Engineer: The target is a peptidylprolyl isomerase from Actinopteri, possibly just one domain.

Target sequence: MGDPDIPACSPLLYQLQLLDIREKPDPLDLLISDRIRIGNQKRERGNFFFQREEFVMAAQSYCMALHVLTTQTRAGESTRVAEHEEVQECRVKCLNNLAATQMKLEHVDEALLTCQDVLFLDPLNVKALFRKGKLLSDKGEYQEAMETLKKALRLEPSTKVGLRPTLFEYFKIHLCTLVQKSLKGYNGKECLILFNK

Starting nanobody, numbered sequentially: QVQLQESGGGLVQAGGSLRLSCAASGSILSLYDVGWYRQAPGKQRELLASINLFGSTDYADSVKDRFTISRDNAKNTVYLQINSLKPEDTAVYYCNSRPPYGTRGALDYWGQGTQVTVSS

Analyst: All structures and binding effects here are predictions, and none is measured.

Engineer: Does Y101M, in the binder's CDR3, enhance binding?

Analyst: No, predicted binding falls sharply. Binder Tyr101 rests against the target's helical Leu66 and Leu98, while the methionine mutant cannot be placed reliably. A flexible chain may be a poor substitute for a flat ring there.

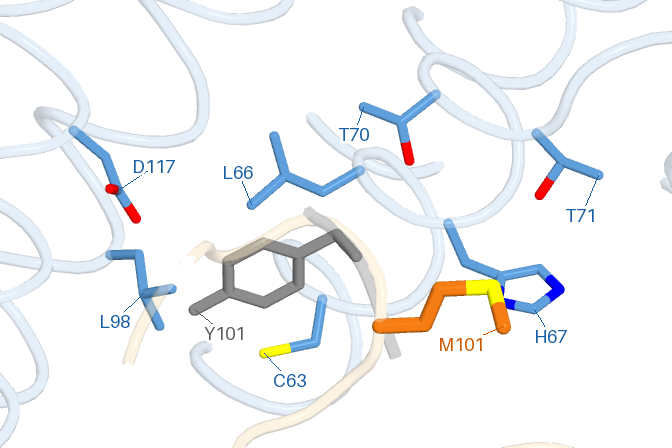
Y101M near target Leu66 and Leu98, with the old side chain gray, the new one orange and target residues blue. Here and below, any dashes link polar atoms that lie close in one sampled model; a bond that most other predictions lack is treated as absent in the text.

Engineer: How does S56Y, in CDR2, compare with the parent?

Analyst: It is expected to underperform. Binder Ser56 has no consistent contact to lose, yet tyrosine leaves the binding position uncertain. The contacts don't explain why.

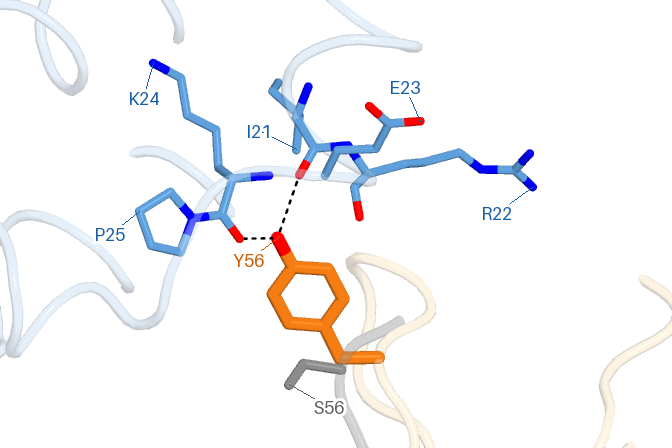
S56Y with target residues Ile21 through Pro25.

Engineer: Does G102L/R104V, in CDR3, bind better or worse?

Analyst: Better, by prediction, so it becomes the parent. Binder Gly102 only grazes the target, whereas leucine packs against target Leu113. Val104 keeps arginine's backbone hydrogen bond to target Asp117 and its contact with Phe120, and adds packing on Asp117. In CDR1, binder Tyr32 switches its hydrogen bond from target Glu110 to Gln102. Greasy side chains plausibly suit this partly hydrophobic helix, but neither replacement can take the credit alone.

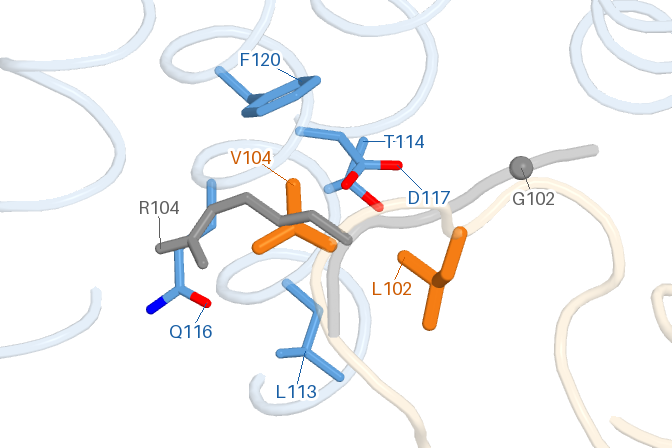
G102L/R104V with target Leu113, Asp117 and Phe120.

Engineer: Does Y101G/L102D hold the target more tightly or more loosely?

Analyst: Far more loosely, in the model, with no dependable pose. The parent's Tyr101 touches target Cys63, Leu66, Leu95 and Leu98, and hydrogen-bonds to Gln102 and Thr114. Glycine removes that ring, while aspartate puts a charge where binder Leu102 meets target Leu113. Either could be costly.

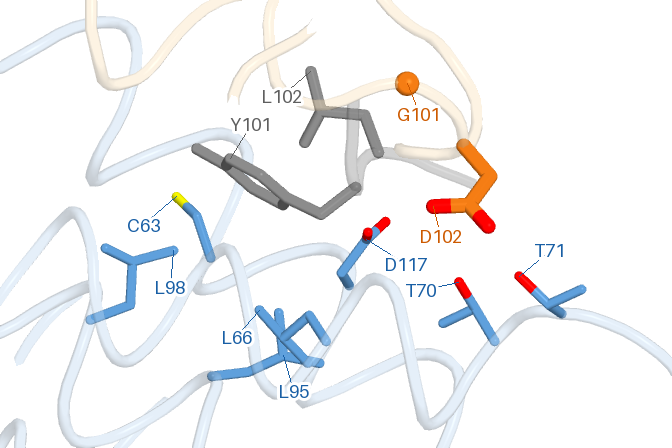
Y101G/L102D laid onto the parent's pose, near target Leu66, Leu95 and Leu98.

Engineer: Would I regret ordering Y32V, in CDR1?

Analyst: Probably; predicted binding gets much worse. Binder Tyr32 hydrogen-bonds to target Gln102 and leans on Glu110. The mutant has no convincing placement, perhaps because valine lacks both the reach and the hydroxyl.

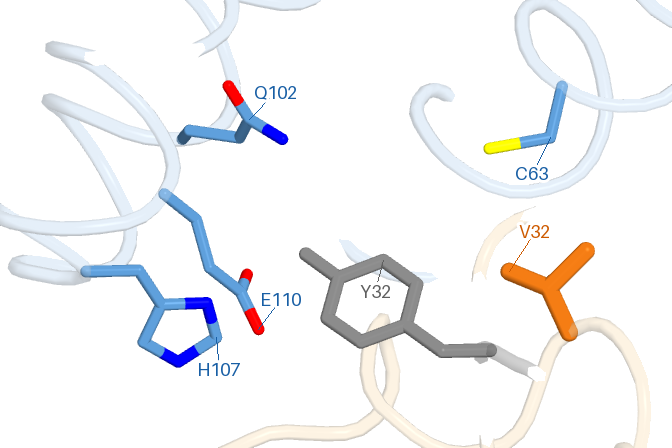
Y32V with target Gln102 and Glu110.

Engineer: Does T103V, in CDR3, improve binding?

Analyst: No, it is expected to weaken greatly. Binder Thr103 hydrogen-bonds to target Asp117 through both backbone and side chain. Valine keeps the backbone bond and packs on Asp117 and Phe120, but binder Tyr32 loses its contacts. Since the two side chains have similar shapes, the missing hydroxyl is the likely cause.

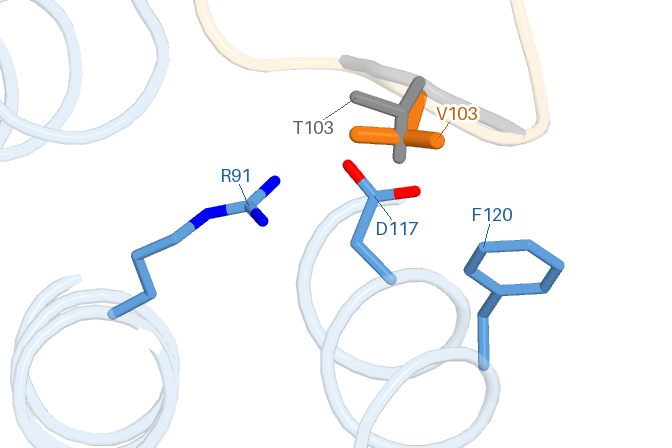
T103V with target Asp117 and Phe120.

Engineer: How does S30F, in CDR1, fare against the parent?

Analyst: It is predicted to bind less well. Binder Ser30's backbone hydrogen bond to target Gln60 gives way to phenylalanine packing on that residue. Other contacts appear, but binder Tyr32 lets go of target Gln102 and Glu110, suggesting that replacing the serine disturbs the loop.

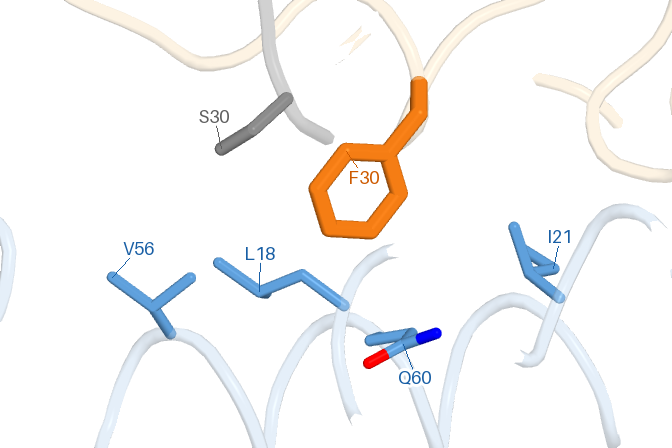
S30F with target Val56 and Gln60.

Engineer: Is Y101T better or worse?

Analyst: Much worse, as modelled. Threonine gives up tyrosine's place among the target's Leu66, Leu95 and Leu98, instead touching Leu113 and hydrogen-bonding to Asp117. Binder Leu102 and Val104 lose their own contacts with those two residues. A short side chain apparently cannot hold CDR3 in the same arrangement.

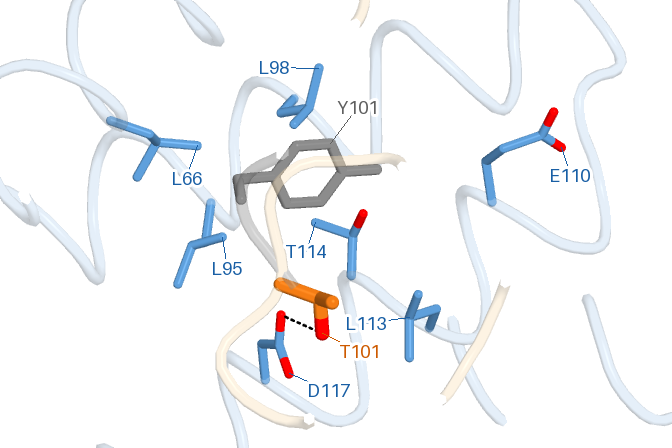
Y101T with target Leu66, Leu98, Leu113 and Asp117.

Engineer: Is binding tighter or looser with Y101H?

Analyst: Tighter, by prediction, and this mutant is the new parent. Histidine retains tyrosine's packing on target Leu66, Leu98 and Thr114 and the hydrogen bond to Thr114, while dropping Cys63, Leu95 and Gln102. Binder Pro100 now meets target Cys63, and binder Tyr32 bonds to target Glu110 again. Given the methionine and threonine results, this site seems to want a flat ring with a polar group, and the smaller ring may fit more easily.

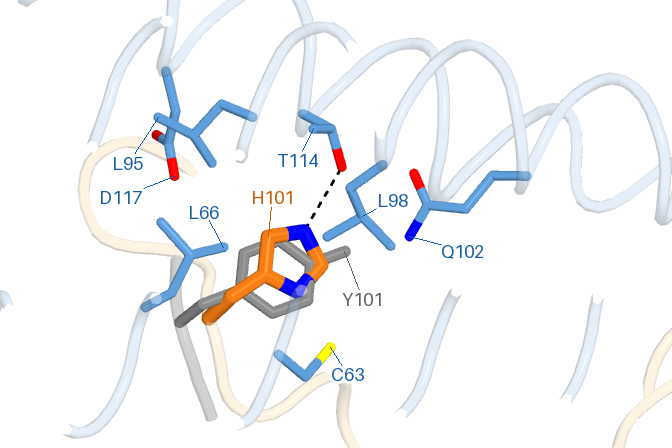
Y101H with target Leu66, Leu98 and Thr114.

Engineer: Is S30L/V104N an order I'd regret?

Analyst: Likely, as computed binding drops steeply and no clear pose emerges. Binder Ser30 now only brushes target Gln60, while binder Val104 sits against target Asp117 and Phe120. Polar asparagine may suit Phe120 poorly, or leucine may unsettle CDR1; their effects can't be separated.

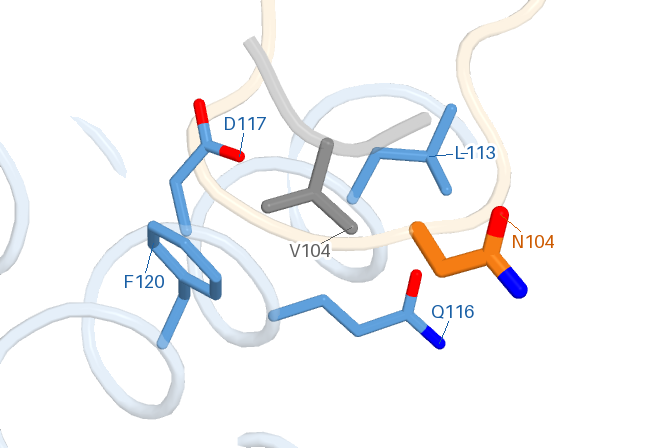
V104N laid onto the parent's pose, near target Asp117 and Phe120.

Engineer: Does S30A enhance binding?

Analyst: No, it brings a large predicted loss. Binder Ala30 makes a backbone hydrogen bond to target Gln60, which serine hardly touches, so the contacts don't account for this. Bulk alone seems unlikely to be the problem at this position.

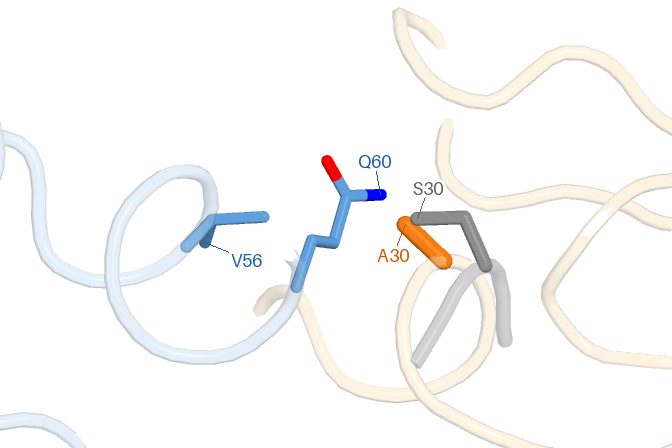
S30A with target Val56 and Gln60.

Engineer: How does P100N, in CDR3, compare?

Analyst: In the model, it falls far short of the parent. Binder Pro100 packs against target Cys63, but asparagine finds no lasting partner. The binder shifts, and its His101 loses target Leu98 and the bond to Thr114. Proline's rigidity may help aim the neighboring ring.

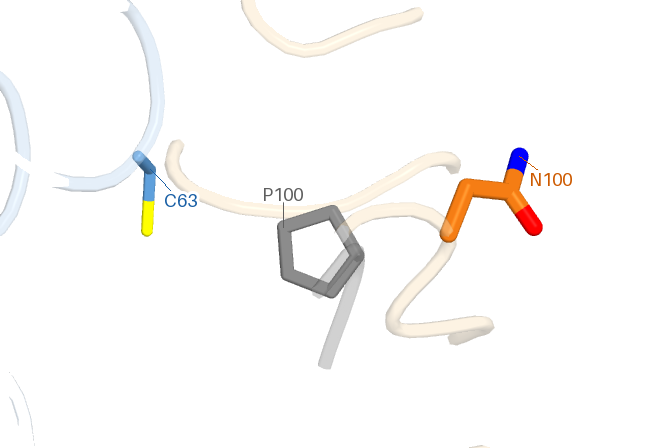
P100N with target Cys63.

Engineer: If I order P99A, next door, is binding better or worse?

Analyst: Predicted binding is far worse. Binder Pro99 scarcely reaches target Glu110, and alanine makes no stable contact. Binder Pro100 also comes off target Cys63, so Pro99 may matter mainly by shaping the loop.

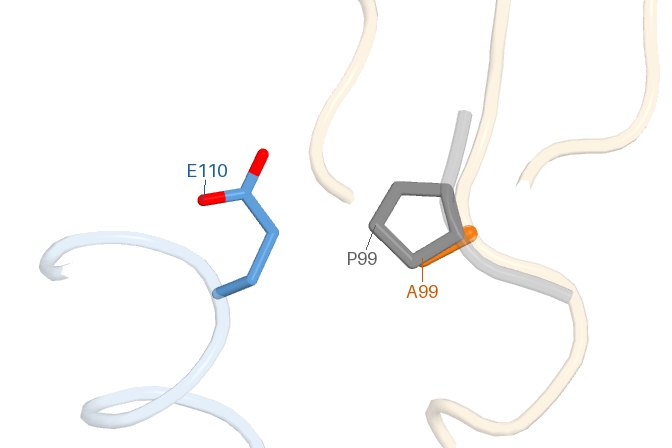
P99A with target Glu110.

Engineer: Does L53M, in CDR2, bind more tightly or more loosely?

Analyst: More tightly in the model, so it is carried forward. Binder Met53 keeps leucine's contact with target Cys63 and also reaches Gln60, while binder Phe54 gains Cys63. The longer, unbranched chain may lie more comfortably along this helix.

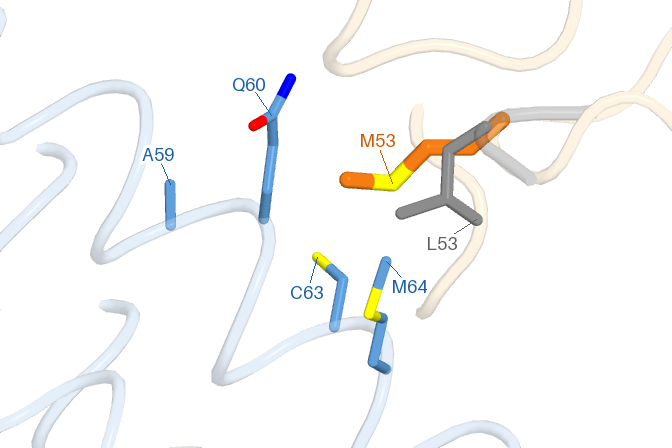
L53M with target Gln60 and Cys63.

Engineer: Would I regret F54Y/A106F, in CDR2 and CDR3?

Analyst: Probably; expected binding is much weaker. Binder Tyr54 keeps phenylalanine's packing on target Met64 and His67 and adds a hydrogen bond to His67, but loses Cys63. Binder Ala106 skims target Leu113, whereas Phe106 has no regular contact, and binder Leu107 leaves target Asp109. The new bond evidently doesn't compensate, though either replacement could be responsible.

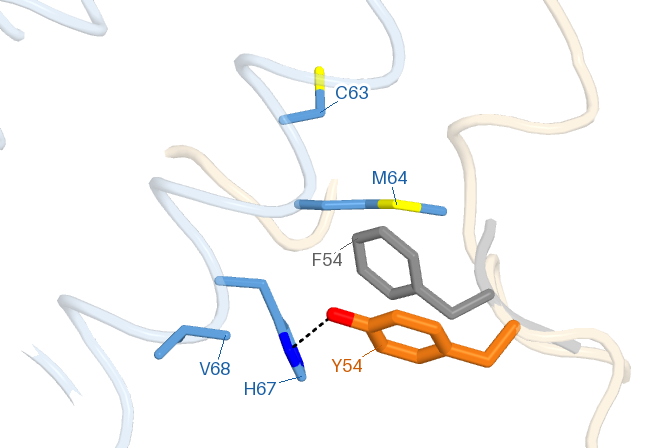
F54Y with target Cys63, Met64 and His67.

Engineer: Does P100R improve binding?

Analyst: No, the prediction is a steep decline. Arginine loses proline's contact with target Cys63 and finds no steady substitute. Binder Phe54 also leaves Cys63, and binder Thr103 loses its backbone bond to target Asp117. As with asparagine, removing proline seems to disturb contacts well beyond its own.

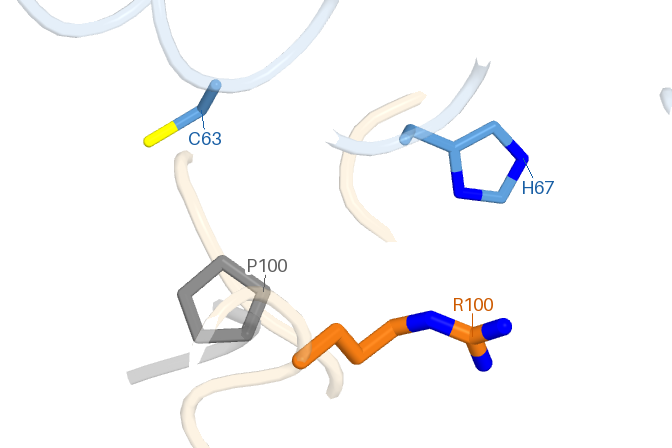
P100R with target Cys63 and His67.

Engineer: Which design is best overall?

Analyst: The one carrying L53M/Y101H/G102L/R104V. Its predicted binding is far better than the starting nanobody's, and its interface is modelled with confidence.

Final sequence: QVQLQESGGGLVQAGGSLRLSCAASGSILSLYDVGWYRQAPGKQRELLASINMFGSTDYADSVKDRFTISRDNAKNTVYLQINSLKPEDTAVYYCNSRPPHLTVGALDYWGQGTQVTVSS

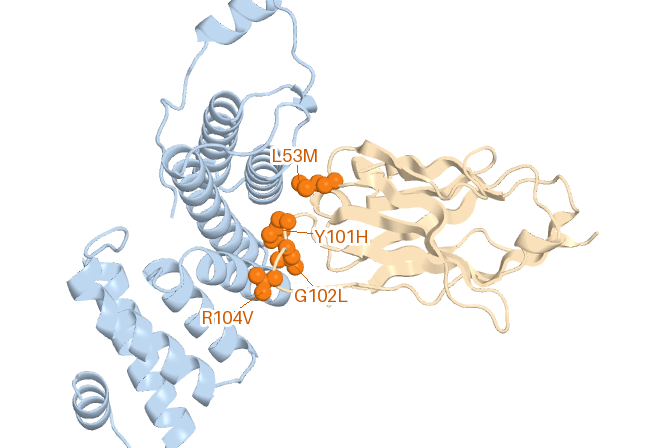
The final complex, with the target pale blue, the binder pale orange and side chains that differ from the start as orange spheres.

Engineer: What does this target want from a binder?

Analyst: The predictions favor hydrophobic packing across its helices, together with a few specific hydrogen bonds. Binder Leu31, Met53 and Phe54 cover the target helix from Ala59 to His67. Binder position 101 favors a polar aromatic ring, histidine over tyrosine, against target Leu98 and Thr114. Binder Leu102 and Val104, favored as a pair, cover target Leu113 and Phe120, with binder Leu107 alongside.

For polar contacts, they favor binder Thr103's hydroxyl at target Asp117 and binder Tyr32 at target Glu110, which binder Tyr109 also hydrogen-bonds. They favor keeping binder Pro99 and Pro100, probably for loop shape, and Ser30 and Ser56, for less clear reasons. They disfavor nonaromatic residues at 101, valine at 32 or 103, and any new contact that comes at the cost of the existing CDR3 arrangement.